Designing an antibody against a PrcB family protein

How can an antibody grip a surface made mostly of loops, where acidic side chains and small hydroxyl groups lie among aromatic and aliphatic ones? It must cover the nonpolar groups while giving new partners to the polar groups it takes out of water. That is the problem posed by this site on the protease complex subunit PrcB family protein from Spartinivicinus. All structures and binding effects described here are computed predictions, not laboratory measurements.

The target sequence is: MRKLFINTFAAISLLSANVTMADYSLADPISEPLPYSVIDQGVYSVEESKKLEVITDQGTLAARYYAENPSGGTGLPIIDFNEYLVLGIYMGTQPSGGFMIEVADVREKENKVIATVNSIEPGKRCAVITSLTSPYQLVQVKIPHAPMQVVFKETNQVMECE

The starting antibody Fv is: VH: QVQLQESGPGLVKPSETLSLTCSVSGASINRFEWIWIRQPAGKGLEWIGRFVPGERTFYNPSLRSRVTMSVDTSKNQFSLKLTSVTAADTAVYYCARIGELPGRPDDLSYWGQGTLVTVSS VL: DIQMTQSPATLSASVGDRVSITCRASQSYSHLVAWYQQKPGKAPKLLIYKSSDLQSGVPSRFSGSGSGSEFTLTISSLQPDDFAIYYCQQFRIRSITFGQGTKVEIK

Here is the predicted structure of the unmutated complex.
């Protein structure tokens, strides 16, 4: 029934036509979402430089995880890198609290993983902790096959308060 | 105006626990980072621990097994305990706060006067 | 661990001299340096923050410079009140690093 509405919809020029025209305005028309989940995150990473990396083996993942969690954390699961990869995203040192970094979206397009990374900074009215921070995430991504090339897209957002 | 004052016993016996309290006036303990630092006579500065109330605490790895820090928000105070002390723990102990203003987290602008703790039998 | 190596350990100078103290980090990062003055029996006093910014109430003869891994505190014309021990310091995310100190003494 979507096909019939689209095919016959020279007439949905009403309210829905404006939304429909915006919807097809050439944002990524052929891509497939990939499942992903956060393995670990925090705001006090030992990695003090901005870094975006792809981790494809358990040894490297363990090195990163236990550098962040020297007392063991909740434990790192064994990951099958034939079915998954891990993204390590590090914002680097920031002047206060209120900064965050996150994987916002992960898609497959043209046999590549497209990972959108969003950096969030506090607006000038935000009450923030006077402490150096270093936000990070480790994110597990389900991939259809290994290896896959990863392309990072970066976005920036200012969090407004009040 | 922000003021910090260390208090506690000036003499501690070997193998016992050193306990100090920092009383804070002129600012709430919330939303700031607080630090304990010590200085043996004629020597350099050594950080002991740093914390943000309700967020996190980090200790100097050389002291990690013997040190704990705590906060009492109702009294606007934070405290240091160092267990199993030896003569090597004899020092002037300072409490301090990071930053003069919110958003300047990379300096120690407020210090207590310091309190000498001697470890002796 | 990041280490801050401060030099010289002792600096002998006369009133009116221009003196410089160097602090070198073992690794280059975006972190900035603070400088402190300490007199006998007193807590350290902040002089310079963000490597080059003068703290309120500190005389303009004090200045800071440097970036990356090397930082310098300069006193343009040494005064009697400036004979003290000077420390550089850097915050790391999970630790604090102090230089070993430089004693500035009268020649």
């Amino acid at each position: 029934m979507r096909k019939l509405f689209i095919n016959t919809f020279a007439a949905i020029s009403l309210l829905s036509a404006n939304v429909t025209m915006a919807d097809y305005s050439l944002a990524d028309p052929i891509s497939e979402p990939l499942p992903y989940s956060v393995i670990d995150q925090g705001v006090y990473s030992v990695e003090e430089s901005k870094k975006l990396e792809v981790i494809t083996d358990q040894g490297t993942l363990a090195a990163r995880y236990y550098a962040e969690n020297p007392s063991g954390g909740t434990g790192l699961p064994i990951i099958d890198f034939n079915e998954y990869l891990v993204l390590g995203i590090y914002m680097g040192t920031q002047p206060s609290g209120g900064f965050m970094i996150e994987v916002a979206d992960v898609r497959e397009k043209e046999n590549k993983v497209i990972a959108t990374v969003n950096s969030i900074e506090p607006g000038k009215r935000c009450a923030v902790i006077t402490s150096l921070t270093s936000p990070y995430q480790l994110v597990q991504v389900k991939i259809p096959h290994a290896p896959m090339q990863v392309v990072f897209k970066e976005t920036n957002q200012v969090m407004e308060c009040e | 105006q922000v003021q910090l004052q260390e208090s506690g016993p000036g003499l501690v016996k070997p193998s016992e626990t050193l306990s100090l309290t920092c009383s804070v006036s002129g600012a709430s303990i919330n939303r700031f980072e607080w630090i304990w630092i010590r200085q043996p006579a004629g020597k350099g500065l050594e950080w002991i621990g740093r914390f943000v109330p309700g967020e996190r605490t980090f200790y100097n790895p050389s002291l990690r097994s013997r040190v704990t820090m705590s906060v009492d928000t109702s009294k606007n105070q934070f405290s240091l305990k160092l267990t199993s002390v030896t003569a090597a723990d004899t020092a002037v102990y300072y409490c301090a706060r990071i930053g003069e203003l919110p958003g300047r987290p990379d300096d120690l602008s407020y210090w207590g006067q310091g309190t000498l703790v001697t470890v002796s039998s | 661990d990041i280490q801050m190596t401060q030099s010289p350990a002792t600096l002998s100078a006369s009133v009116g001299d221009r003196v410089s103290i160097t602090c070198r980090a073992s690794q280059s990062y975006s972190h900035l340096v603070a400088w402190y003055q300490q007199k006998p029996g007193k807590a350290p006093k902040l002089l310079i923050y963000k490597s080059s910014d003068l703290q309120s109430g500190v005389p303009s003869r004090f200045s800071g410079s440097g970036s990356g891994s090397e930082f310098t505190l300069t006193i343009s014309s040494l005064q009697p009140d400036d004979f003290a021990i000077y420390y550089c310091q850097q915050f790391r995310i999970r630790s604090i690093t102090f230089g070993q100190g430089t004693k500035v003494e009268i020649k």

HC and LC mark residues of the antibody's heavy and light chains, and residues without either label belong to the target. Numbering runs sequentially along each chain, without an antibody numbering scheme. Each design makes one substitution in the current lead, meaning the best design so far, which at first is the starting Fv.

1. Here HC Ile98Gln is examined. Predicted binding to the target is diminished by it. In CDR-H3, the isoleucine only grazes target Thr130, and the glutamine makes a similarly faint contact with Ser131. Further along the loop, HC Pro105 loses its packing against Thr130. The branched, nonpolar isoleucine may therefore help shape CDR-H3 in a way that a flexible amide does not. The starting Fv remains the current lead.

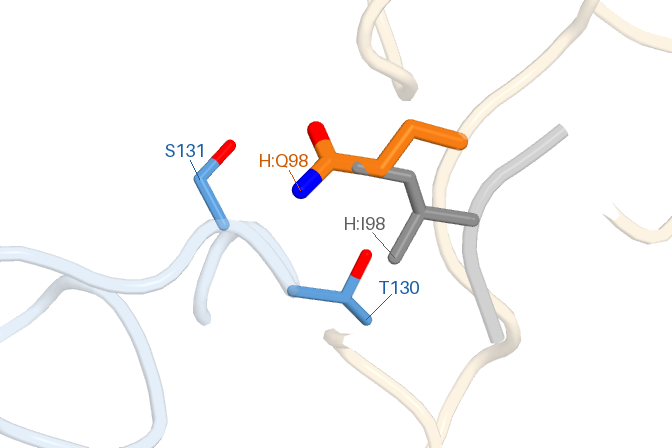
HC Ile98Gln is shown with the old side chain in gray, the new one in orange, and target Thr130 and Ser131 in blue. Each close-up shows one of several predicted models, with close polar atoms joined by dashes; the text follows the consensus of the predictions, so the two can differ.

2. Following HC Glu33Asp, predicted binding is greatly reduced. The CDR-H1 glutamate forms a hydrogen bond with target Ser131, whereas the aspartate variant cannot be placed on the target with confidence. Aspartate keeps the charge but is one methylene shorter, which suggests that the carboxylate needs glutamate's reach. The glutamate stays.

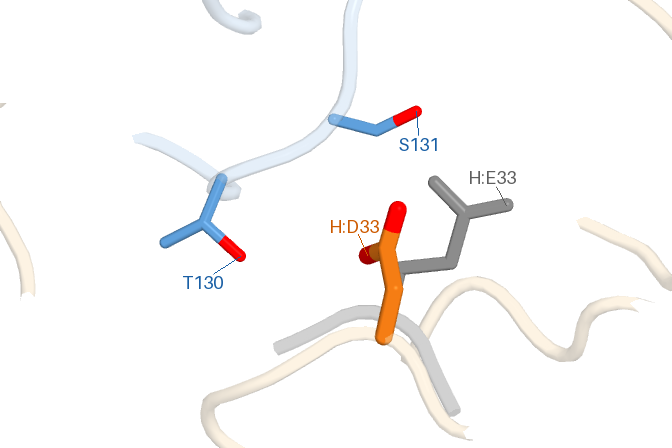
HC Glu33Asp is shown beside target Thr130 and Ser131.

3. For the substitution LC Ile93Gln, the prediction is much weaker binding than the current lead's. This CDR-L3 isoleucine nestles among target Tyr44, Glu48, Thr93, Leu132, Thr133 and Ser134, bridging separate stretches of the chain. With glutamine, no reliable bound arrangement emerges. Burying an amide is costly unless it finds hydrogen-bond partners, so this niche probably suits a hydrocarbon better. The isoleucine is kept.

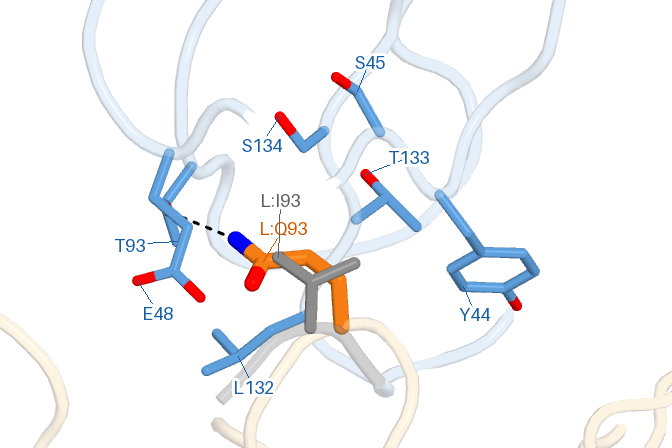
LC Ile93Gln is shown among target Tyr44, Glu48, Thr93, Leu132, Thr133 and Ser134.

4. Here the substitution is LC His31Asp, and modelled binding is sharply diminished by it. The CDR-L1 histidine hydrogen-bonds to target Glu48 and rests against Thr93. The variant's position on the target is uncertain, but a likely explanation is that aspartate replaces a partner of Glu48 with a repelling negative charge. The current lead stands.

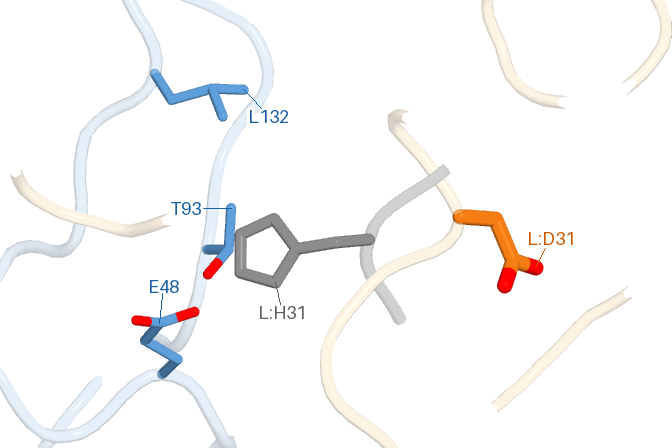
LC His31Asp is overlaid on the earlier design's pose, near target Glu48, Thr93 and Leu132.

5. Following LC Arg94Gln, computed binding falls steeply. The CDR-L3 arginine forms a salt bridge with target Glu68, hydrogen-bonds to the backbone of Tyr44 and Glu68, and lies against Val46 and Glu68. The glutamine variant yields no trustworthy complex. Glutamine can donate hydrogen bonds, but it probably lacks the length and charge to sustain this network, and the substitution is dropped.

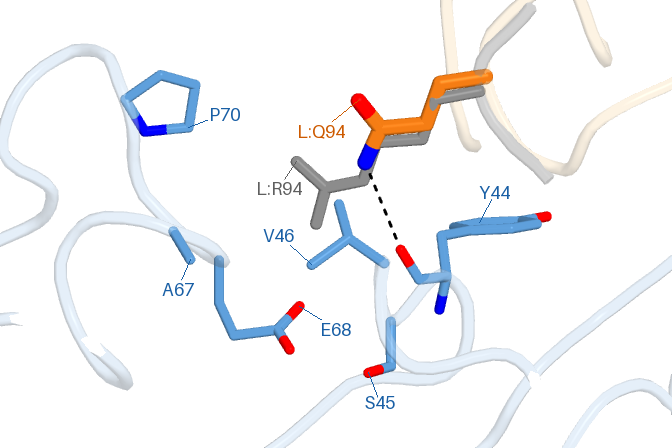
LC Arg94Gln is shown with target Tyr44, Val46, Glu68 and their neighbours.

6. For HC Pro105Ala, the prediction is much stronger binding than the current lead's. The CDR-H3 proline sits against target Pro95, Thr130, Ser131 and Leu132, and alanine retains all of these except Pro95. The contacts alone do not explain the gain. Removing the ring may relieve crowding or let the loop backbone settle more comfortably. This design becomes the current lead, and HC Ala105 is carried forward.

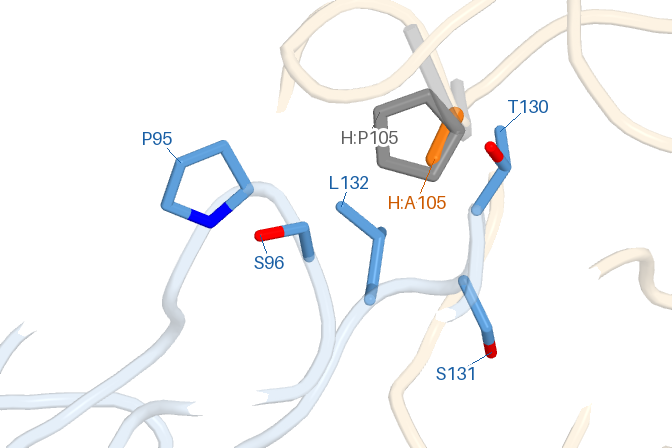
HC Pro105Ala is shown with target Pro95, Ser96, Thr130, Ser131 and Leu132.

7. Here HC Arg56Tyr is examined. Binding is predicted to be greatly diminished by it. In CDR-H2, the arginine leans on target Tyr44 and hydrogen-bonds to Ser131. Tyrosine does both and also presses against Ser131, but HC Glu33 loses its own hydrogen bond to that serine. The rigid ring may disturb the surrounding polar network, a reminder to inspect a substitution's neighbours too. The arginine is retained.

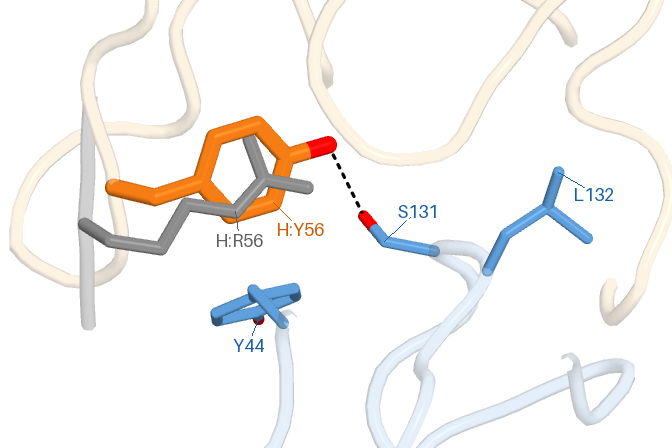
HC Arg56Tyr is shown near target Tyr44, Ser131 and Leu132.

8. Following HC Arg31Phe, predicted binding is essentially unaltered. In the current lead, this CDR-H1 arginine contacts target Ala127, and its backbone hydrogen-bonds to the backbone of Thr130. Phenylalanine gives up the Ala127 contact but preserves the hydrogen bond, suggesting that the main chain matters more here than the side chain. The substitution is not carried forward.

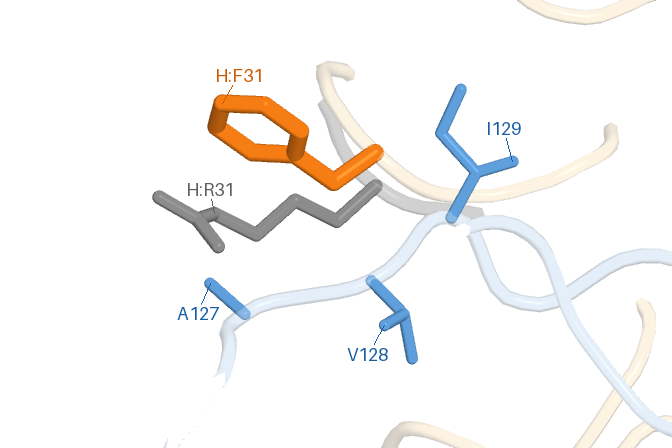
HC Arg31Phe is shown alongside target Ala127, Val128 and Ile129.

9. For HC Ala105Leu, computed binding is far weaker than the current lead's. Alanine fits against target Thr130, Ser131 and Leu132, while the leucine variant has no dependable placement. Both side chains are nonpolar, so the likely difficulty is leucine's bulk where CDR-H3 closely approaches the target. Alanine stays.

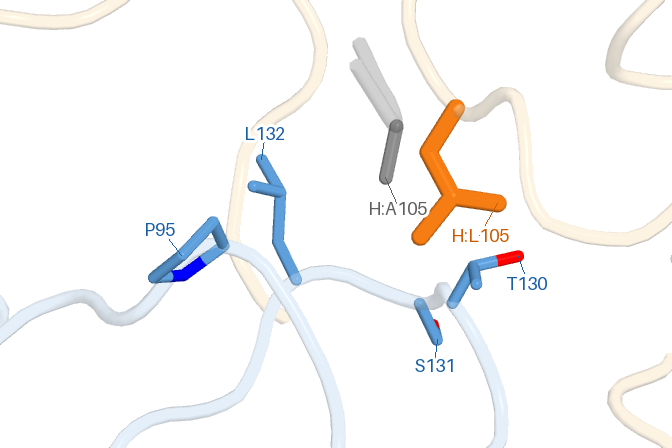
HC Ala105Leu is shown with target Pro95, Thr130, Ser131 and Leu132.

10. Here the design carries HC Phe58Thr, which greatly diminishes predicted binding. The CDR-H2 phenylalanine lies against target Tyr44, and with threonine the bound structure becomes uncertain. A short, polar side chain presumably cannot supply the broad surface that one aromatic ring offers another. The current lead is kept.

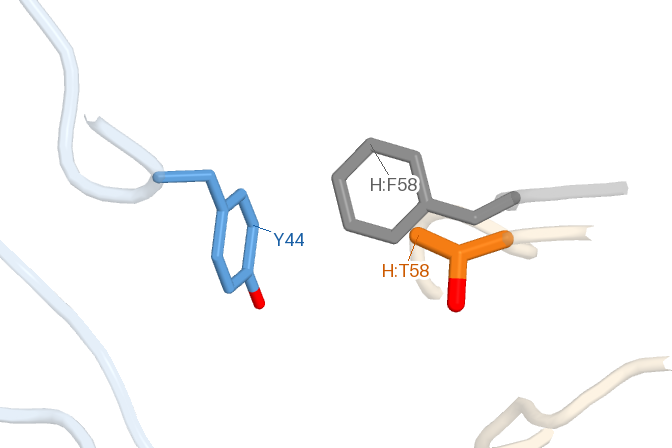
HC Phe58Thr is shown next to target Tyr44.

11. Following LC Arg94Pro, modelled binding is severely reduced. Proline has no group to replace arginine's salt bridge with target Glu68 or its hydrogen bonds to the target backbone, and the complex cannot be modelled with confidence. Proline may also distort CDR-L3, although the similar result with glutamine points to the missing arginine as the shared cause. The substitution is set aside.

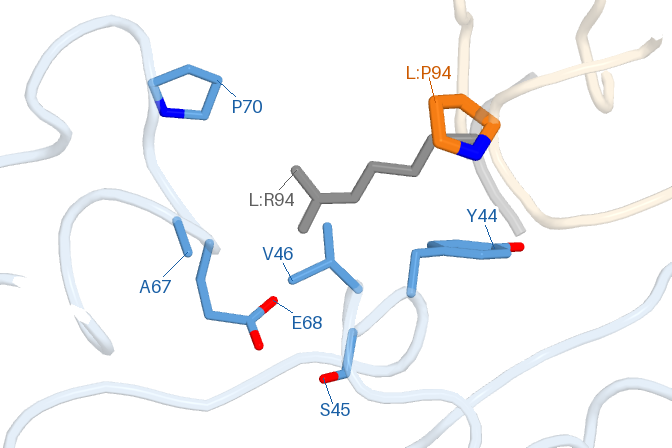
LC Arg94Pro is overlaid on the earlier design's pose, with target Tyr44, Val46, Glu68 and nearby residues.

12. For HC Ala105Phe, the prediction is greatly weakened binding relative to the current lead. Phenylalanine keeps alanine's contacts with target Thr130 and Leu132 but trades Ser131 for Pro95. Elsewhere, LC His31 loses its hydrogen bond to Glu48. The large ring may shift the antibody on the target, consistent with proline and leucine also faring worse than alanine. Alanine again stays.

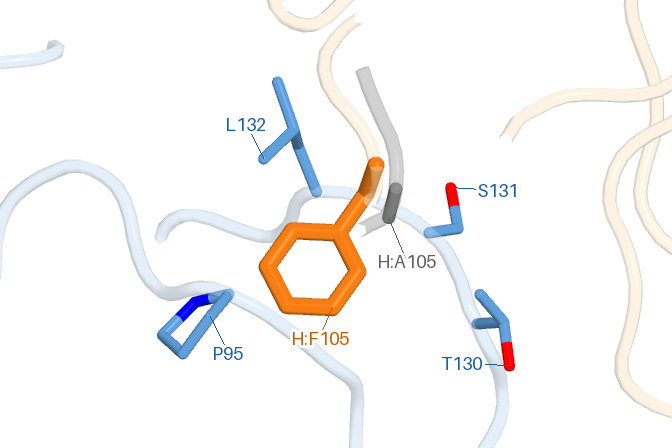
HC Ala105Phe is shown among target Pro95, Thr130, Ser131 and Leu132.

13. Here HC Phe32Val is examined. Predicted binding is largely unaffected by it. Either side chain at this CDR-H1 position rests against target Thr130. With valine, HC Glu33 gains a main-chain hydrogen bond to the Thr130 backbone, and HC Leu101 packs against that threonine too. These additions may merely offset the loss of the ring. The current lead keeps its phenylalanine.

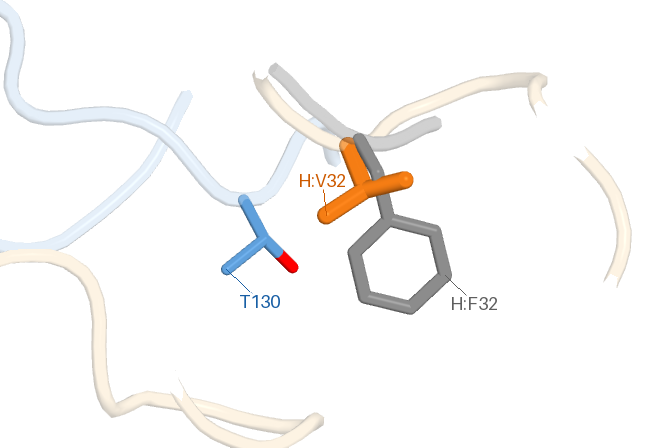
HC Phe32Val is shown beside target Thr130.

14. Following HC Leu101Gln, predicted binding is enhanced. Both leucine and glutamine only brush target Thr130 from this CDR-H3 position, and the new contacts appear elsewhere. The backbone of HC Gly103 hydrogen-bonds to that of target Pro95, and LC Arg92 gains packing against Glu48. Glutamine may favor a better-fitting loop conformation, though its own contacts do not reveal how. This design becomes the current lead.

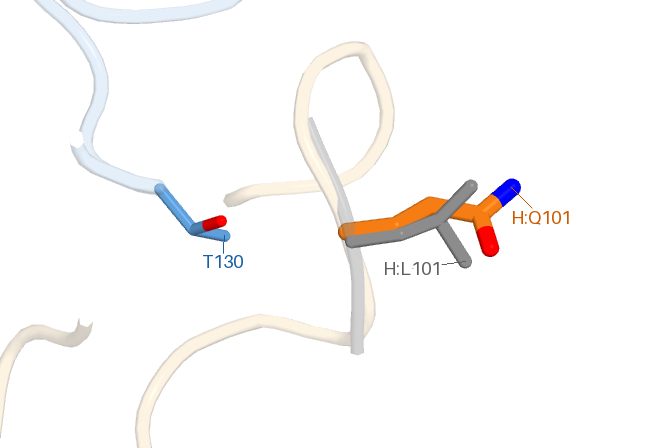
HC Leu101Gln is shown near target Thr130.

The best design overall combines HC Pro105Ala and HC Leu101Gln. It is predicted to bind far better than the starting Fv, and its interface is modelled with confidence.

Its sequence is: VH: QVQLQESGPGLVKPSETLSLTCSVSGASINRFEWIWIRQPAGKGLEWIGRFVPGERTFYNPSLRSRVTMSVDTSKNQFSLKLTSVTAADTAVYYCARIGEQPGRADDLSYWGQGTLVTVSS VL: DIQMTQSPATLSASVGDRVSITCRASQSYSHLVAWYQQKPGKAPKLLIYKSSDLQSGVPSRFSGSGSGSEFTLTISSLQPDDFAIYYCQQFRIRSITFGQGTKVEIK

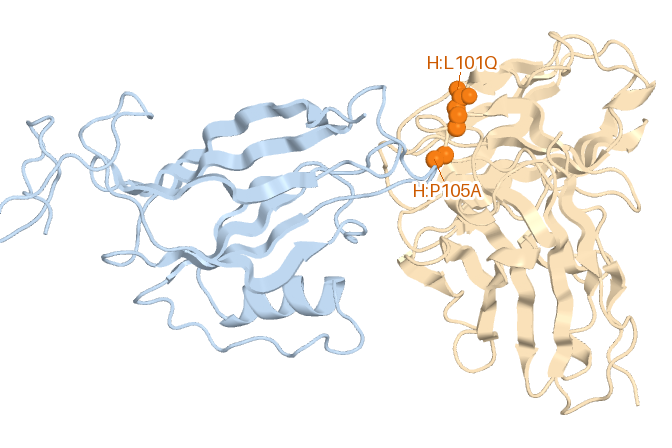
The final complex is shown with the target in pale blue, the antibody in pale orange, and the side chains from HC Pro105Ala and HC Leu101Gln as orange spheres.

What, then, does this target want? On the light chain, the predictions favor positive or hydrogen-bonding partners for its glutamates: LC Arg94 for Glu68, and LC His31 for Glu48, alongside LC Arg92, which no design varies. They also favor nonpolar LC Ile93 in the niche between target loops. On the heavy chain, they favor aromatic HC Phe58 against Tyr44, and the long polar side chains of HC Glu33 and HC Arg56 at Ser131.

In CDR-H3, the predicted preferences are a small alanine at HC 105, isoleucine over glutamine at HC 98, and glutamine over leucine at HC 101. HC 31 and HC 32 each tolerate the one alternative tried. The predictions argue against adding bulk at HC 105, placing negative charge beside Glu48, putting an amide at LC 93, or removing the arginine that meets Glu68. They likewise disfavor shortening HC Glu33, introducing a tyrosine ring at HC 56, or giving up the ring of HC Phe58.